Side-chain edits in a minibinder against 2-oxo-4-hydroxy-4-carboxy-5-ureidoimidazoline decarboxylase

The target is 2-oxo-4-hydroxy-4-carboxy-5-ureidoimidazoline decarboxylase from Pseudomonadota.

Target sequence: MTSVKFRVPPNKMNEVQFIETFGGIYEHSPWVAAAVWGQGVDEADADINAFAARMAAVVRAAGHARQRALVEAHPDLAGKAAARGDLTASSSAEQQSAGLDNCSAEEYAEFQACNTAYWEKFGFPFVMAVKNSSSPEILAAFKACLLNNPDQELIRALLEIDKIALIRLMELRTPEGTGEGEKE

Starting 66-residue binder: ESRAARRLRRALRRIKRRSKNKRVRAAADYYLQMLDELDNFGFSEDQLFHYYFYIGKAVNYLLREQ

The predicted pose of the binder on its target:
Amino acid sequence: MTSVKFRVPPNKMNEVQFIETFGGIYEHSPWVAAAVWGQGVDEADADINAFAARMAAVVRAAGHARQRALVEAHPDLAGKAAARGDLTASSSAEQQSAGLDNCSAEEYAEFQACNTAYWEKFGFPFVMAVKNSSSPEILAAFKACLLNNPDQELIRALLEIDKIALIRLMELRTPEGTGEGEKE
Amino acid sequence: ESRAARRLRRALRRIKRRSKNKRVRAAADYYLQMLDELDNFGFSEDQLFHYYFYIGKAVNYLLREQ
């Protein structure tokens, strides 16, 4: 297991630095980071896994309306926003890692059909942490999730959002095992 | 409840009881709550396995931060 401490500990930041660093971890939802800041930050927050759980707990406590708004803020997988280049840098990199920027015409059509059906059934986008997944695996998960009831899909989406948040936070970790990152 | 879930709950409860780090104890509480929610919503075995794997990785990190 690798070390999971932040390169810059959160308790060494001022408010502006903190919000600039963490405000985008939850898609278009800087209120999550703001709530953590308002609760107070100390040296125990240097552990990335503990900090990630702290942000997730803010979301869990925020109530249904805010939770739904958070889910709604996410882009469709392989959707029109991706095709227009309208994704954040983090969202774009995440979809690229799964090959979603290089879909065949048939795959793209399948994703649009799934996106449409999912929006019609649930009223929010399908959310999945796609790092280390292939396009066929993602489509299979999409179709399986279309069979779930609305309460299942809301909680599943929030869990996937927490996974996405951890992936994003890990980009801020102390480099390990190379020695070069430790030297600056 | 599966054997994997029982193992995870046991480890998380141990972390919650023994860690001197308040953030680690709170994180263990959060993952215990996640296991409860997963039990309550009727997910398939494949979906549950995916989340048990995710939680298992988190448990390993929390044990190191003791």

All structures and binding outcomes described here are computed, not measured.

The first design applies Phe43→Leu and Tyr51→Asn to the starting binder, which is the initial reference for comparison. Once these edits are adopted, the binder is predicted to bind far more loosely. In the reference, loop residue Phe43 rests on the target's Gln152, Ile155 and Arg156, while Tyr51 in helix 3 lies against target Leu159 and hydrogen-bonds to Glu160. The variant has no reliable pose, and the loss of either ring could be responsible.

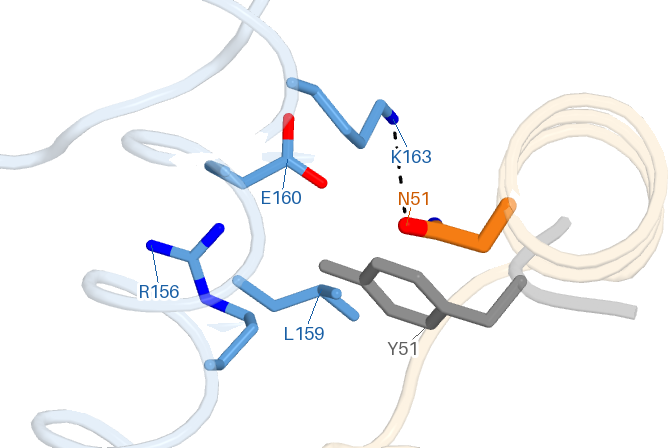
Tyr51→Asn, with the old side chain gray, the new one orange, and target Arg156, Leu159, Glu160 and Lys163 blue. Dashes in these pictures mark polar contacts in a single prediction; some don't hold up in repeat predictions, and the text doesn't count them.

For the design with Lys22→Tyr, Gln33→Asp and Ala58→Ser, the interface is predicted to bind far worse, and the reference stands. Tyrosine cannot reproduce the salt bridge from Lys22 to target Asp42. That is a plausible reason why no dependable complex emerges, since Gln33 only grazes target Arg60 and Ala58 has no lasting contact.

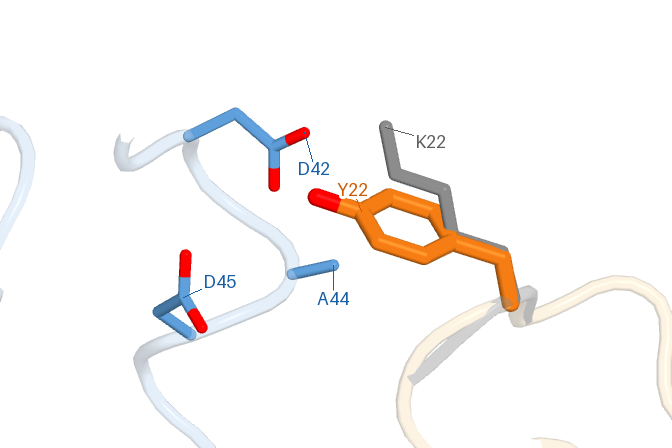
Lys22→Tyr, overlaid on the reference pose, with target Asp42, Ala44 and Asp45.

The design with Arg23→Gln and Tyr51→Leu is dropped, being predicted to bind far worse. Arg23, in helix 2, forms salt bridges with target Asp42 and Asp45, despite the nearby positive charge of target Arg54. Glutamine removes the charge that serves both acids, and leucine cannot make the hydrogen bond of Tyr51. The resulting pose is uncertain.

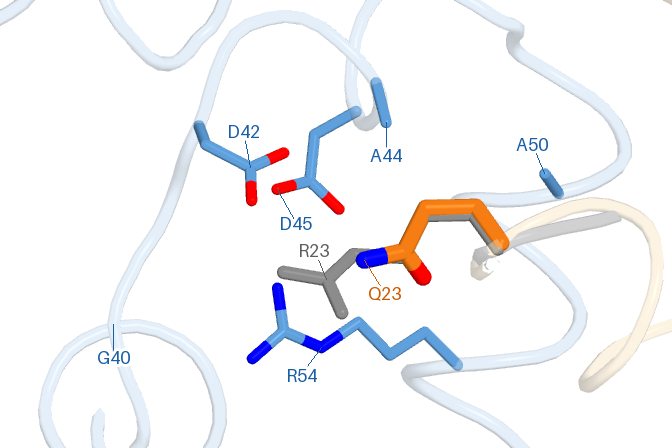
Arg23→Gln, overlaid on the reference pose, with target Asp42, Asp45 and Arg54.

In this binder, Tyr31→Asp with Tyr61→Phe sharply reduces predicted binding, so neither is kept. Tyr31 only brushes target Ala53, and Tyr61 lies against target Met1, Val4 and Asn49. These contacts do little to explain why the model finds no convincing pose, although a charge replacing the ring at 31 might disturb the binder's own packing.

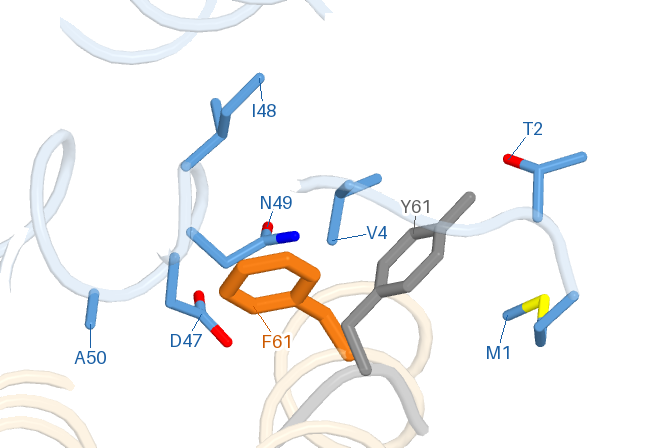
Tyr61→Phe, overlaid on the reference pose, with target Met1, Val4 and Asn49.

After Arg23→Gln and Phe41→Met, the predicted affinity is far lower, and the reference is unchanged. Phe41, at the end of helix 2, covers target Asp151, Gln152 and Ile155. This is the second design with Gln23 to lack a reliable pose, which casts suspicion on the lost salt bridges without isolating them.

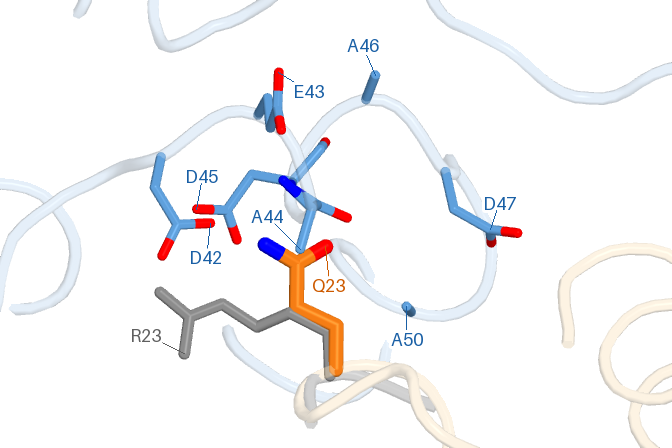
Arg23→Gln, overlaid on the reference pose, with target Asp42, Ala44 and Asp45.

With Tyr30→Phe and Phe49→Ala adopted, the binder is predicted to bind more tightly, and this design becomes the reference. Tyr30, in helix 2, lies over target Ala53 and Ala56 and hydrogen-bonds to Asp162. Phe30 gives up that bond but extends its packing to target Ala57 and Arg60, suggesting that this alanine-rich surface suits a plain nonpolar ring. Binder position 49 makes no lasting contact in either form, though an indirect contribution remains possible.

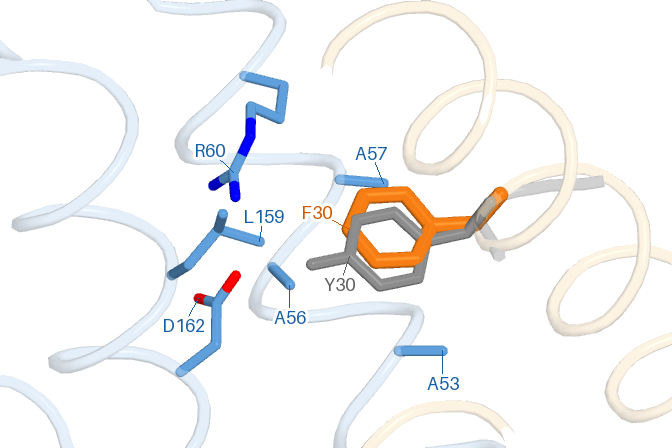
Tyr30→Phe with target Ala53, Ala56, Ala57, Arg60 and Asp162.

For the design with Gly42→Ser and Phe43→Met, predicted binding is far worse, and the pair is discarded. The backbone of Gly42 hydrogen-bonds to target Gln152 in the reference, whereas the variant cannot be placed with confidence. Serine may restrict a loop shape that glycine allows, or methionine may substitute poorly for the flat ring.

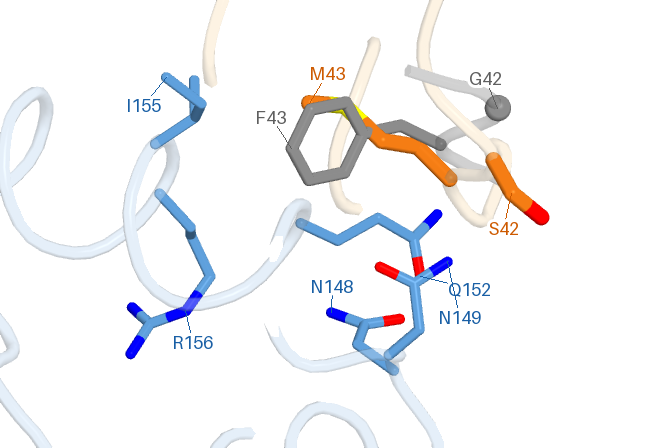
Gly42→Ser and Phe43→Met, overlaid on the reference pose, with target Gln152, Ile155 and Arg156.

The design with Phe43→Asp and Leu62→Phe is also set aside, as it is predicted to bind worse. Asp43 trades the ring's packing for a hydrogen bond to target Gln152, and Phe62 settles against target Asn49, which leucine only grazed. The Gly42 backbone bond disappears, as does the salt bridge from binder Glu37 to target Arg60. The new contacts apparently do not repay these losses.

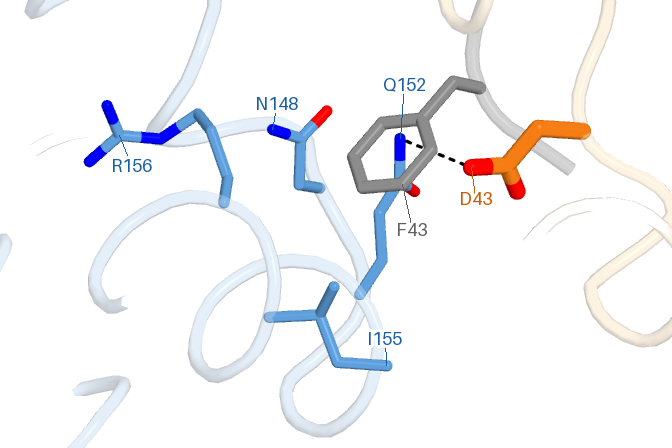
Phe43→Asp with target Gln152, Ile155 and Arg156.

In this binder, Arg23→Trp, Phe30→Lys and Phe41→Met together greatly reduce predicted binding and are rejected. Tryptophan cannot form salt bridges with the target's aspartates, and lysine brings a positive charge to the alanine patch beside target Arg60. Either could account for the absence of a credible pose, and the role of Met41 is unresolved.

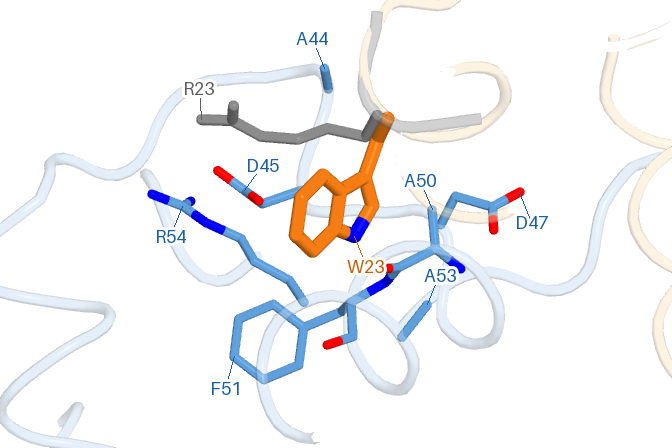
Arg23→Trp, overlaid on the reference pose, with target Ala44, Asp45 and Arg54.

After Tyr61→Glu and Glu65→Ala, the predicted affinity is higher, and both edits pass into the reference. Near the end of helix 3, Glu61 retains tyrosine's contact with target Asn49 but loses Val4. Ala65 gives up a hydrogen bond to target Ser3 and a salt bridge to Lys5, but also removes a negative charge from beside target Asp47. Relief of that repulsion may outweigh the lost contacts.

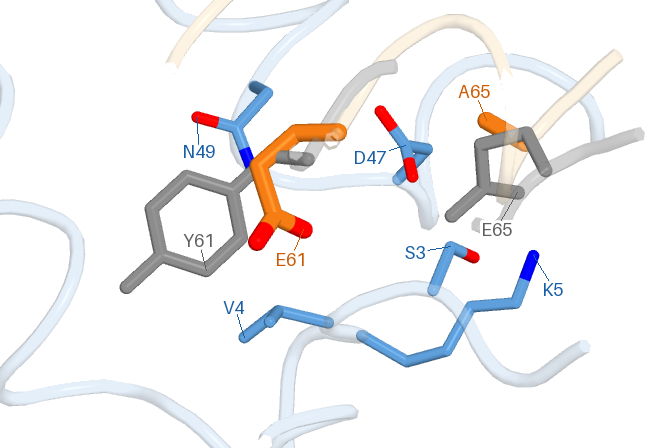
Tyr61→Glu and Glu65→Ala with target Ser3, Val4, Lys5, Asp47 and Asn49.

Once Glu37→Lys and Phe43→Leu are introduced, the binder is expected to bind far more loosely, and the reference stays. Glu37, in helix 2, pairs with target Arg60 and touches Ile155, so lysine would turn an attraction into a repulsion. No reliable pose is found, but Leu43 has accompanied such a result before and may share the blame.

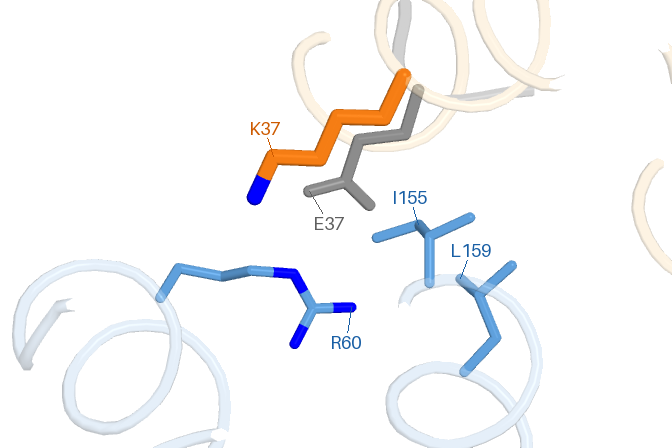
Glu37→Lys, overlaid on the reference pose, with target Arg60, Ile155 and Leu159.

For the design with Ala27→Leu, Phe43→Leu and Glu61→Gln, the modelled interface binds far worse and is not retained. Ala27 just reaches target Ala50 and Ala53, where leucine might be crowded, while Glu61 rests on target Asn49. The pose is again uncertain, as in both earlier designs containing Leu43.

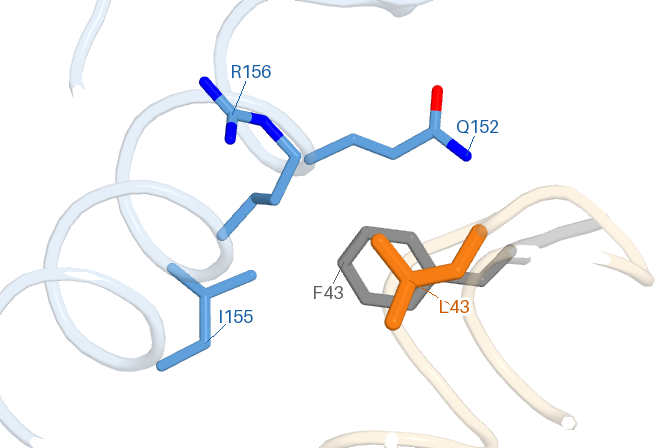
Phe43→Leu, overlaid on the reference pose, with target Gln152, Ile155 and Arg156.

The design with Phe41→Ala and Tyr51→Asp is kept as the new reference, being predicted to bind better. Ala41 loses the ring's contacts with target Asp151 and Ile155 but preserves the backbone hydrogen bond to Gln152. Asp51 still touches target Leu159 and exchanges the hydrogen bond to Glu160 for a salt bridge with Lys163, although it now sits near the like charge of Glu160. Binder Leu38 and Tyr54 also gain contact with target Leu159, while binder His50 loses its bond to Lys163. The new charge pair and added packing may explain the gain. Evidently neither ring is indispensable.

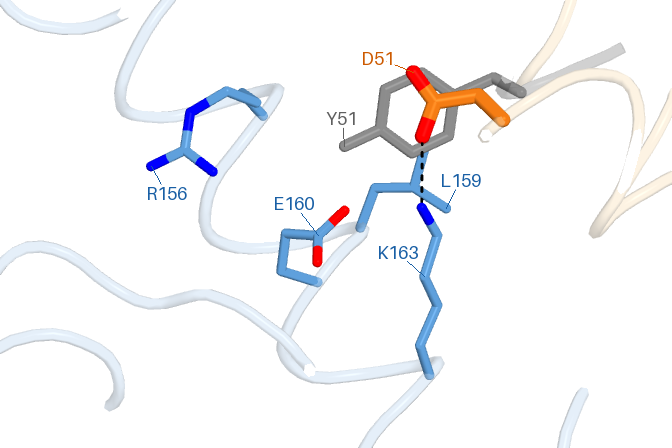
Tyr51→Asp with target Leu159, Glu160 and Lys163.

In this binder, Leu38→Ile with Arg64→Lys leaves predicted binding about the same, so the reference is retained. Ile38 largely withdraws from target Leu159, whereas Lys64 adds target Met1 to arginine's contact with Ser3. Asp51 loses both its salt bridge and its unfavorable proximity to target Glu160, and Phe43 regains contact with target Ile155. These shifts may roughly cancel.

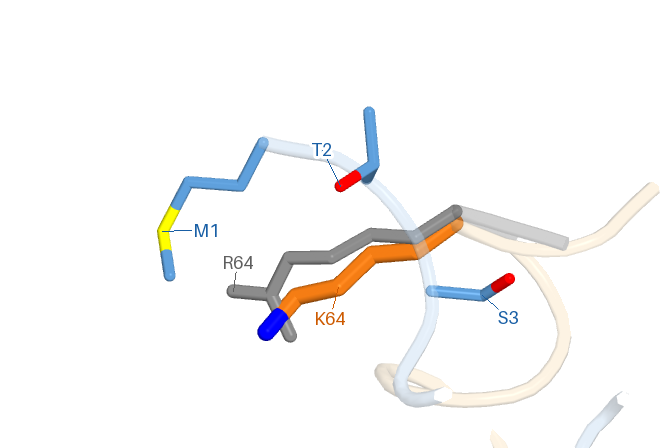
Arg64→Lys with target Met1, Thr2 and Ser3.

After Arg23→Asn, Ala41→Tyr and Gln47→Leu, the computed affinity is far lower, and none is carried forward. Asparagine is too short and neutral to reproduce arginine's salt bridges, and leucine cannot make the hydrogen bond from Gln47 to target Asn148. Tyrosine also restores bulk beside target Gln152. Without a trustworthy pose, these effects cannot be separated.

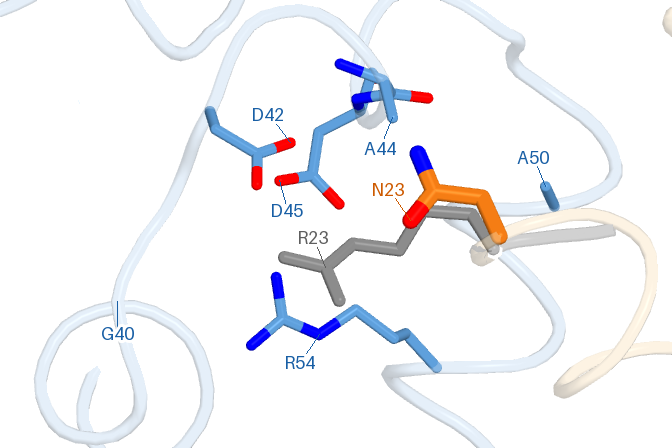
Arg23→Asn, overlaid on the reference pose, with target Asp42, Asp45 and Arg54.

Once Met34→Val, Tyr54→Trp and Ala58→Arg are adopted, the binder is predicted to bind more tightly and becomes the reference. Val34 keeps methionine's contact with target Leu159, and Trp54 presents a larger ring to the same target residues as tyrosine, Leu159, Lys163 and Leu166. Arg58 reaches from helix 3 where alanine had no lasting contact, hydrogen-bonding to target Asn49 and lying against Leu166. Binder Tyr31 also closes onto target Ala53. The added reach and ring area are plausible contributors, though no edit is tested alone.

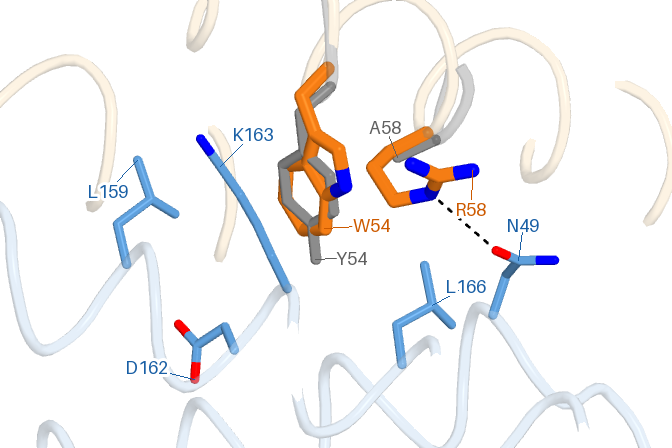
Tyr54→Trp and Ala58→Arg with target Asn49, Leu159, Lys163 and Leu166.

For the design with His50→Phe and Glu61→Ser, predicted binding is essentially no different, and the reference stands. Neither side chain at binder position 50 makes a lasting contact, and Ser61 touches target Asn49 as glutamate does. The negative charge at 61 therefore appears unnecessary.

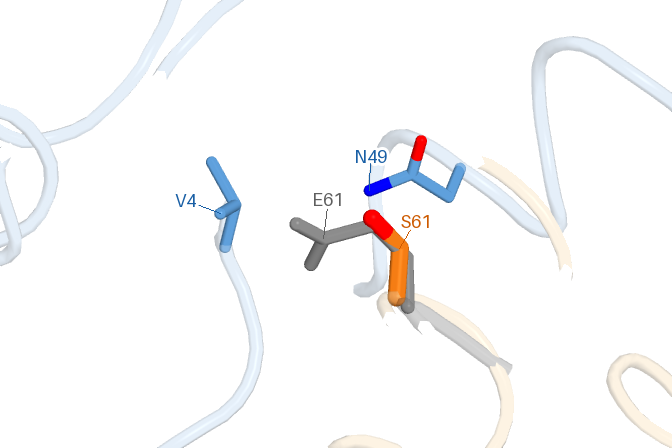
Glu61→Ser with target Val4 and Asn49.

The best design overall carries Tyr30→Phe, Met34→Val, Phe41→Ala, Phe49→Ala, Tyr51→Asp, Tyr54→Trp, Ala58→Arg, Tyr61→Glu and Glu65→Ala. It is predicted to bind far better than the starting binder, with a confidently modelled interface.

Final sequence: ESRAARRLRRALRRIKRRSKNKRVRAAADFYLQVLDELDNAGFSEDQLAHDYFWIGKRVNELLRAQ

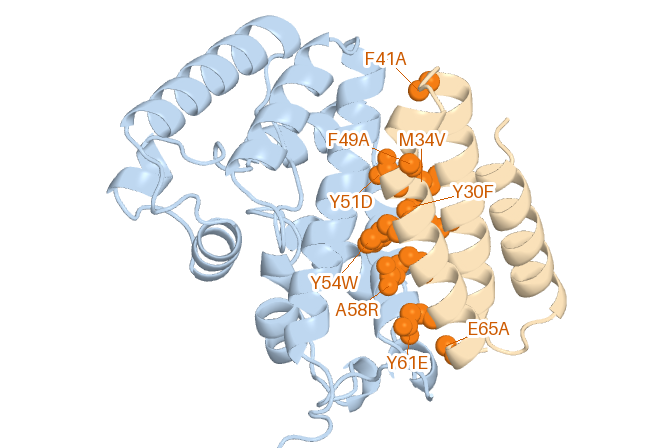
The whole final complex, with the target pale blue, the binder pale orange and side chains that differ from the start as orange spheres.

Against this target, the predictions favor a nonpolar center bordered by complementary charges. Binder Phe30 covers the target's Ala53, Ala56 and Ala57, while Val34, Leu38 and Trp54 gather around target Leu159. Positive side chains at binder positions 22 and 23 meet the target's Asp42 and Asp45 patch, and acids at 37 and 51 meet target Arg60 and Lys163. A long hydrogen-bond donor at 58 reaches target Asn49, and Gly42 and Phe43 hold the loop by target Gln152. Positions 41, 61 and 65 accept small residues.

The predictions argue against replacing Arg23 or Phe43, placing a positive charge near target Arg60, or leaving an acid at 65 beside target Asp47. Because every design combines edits, these preferences remain inferences about individual positions.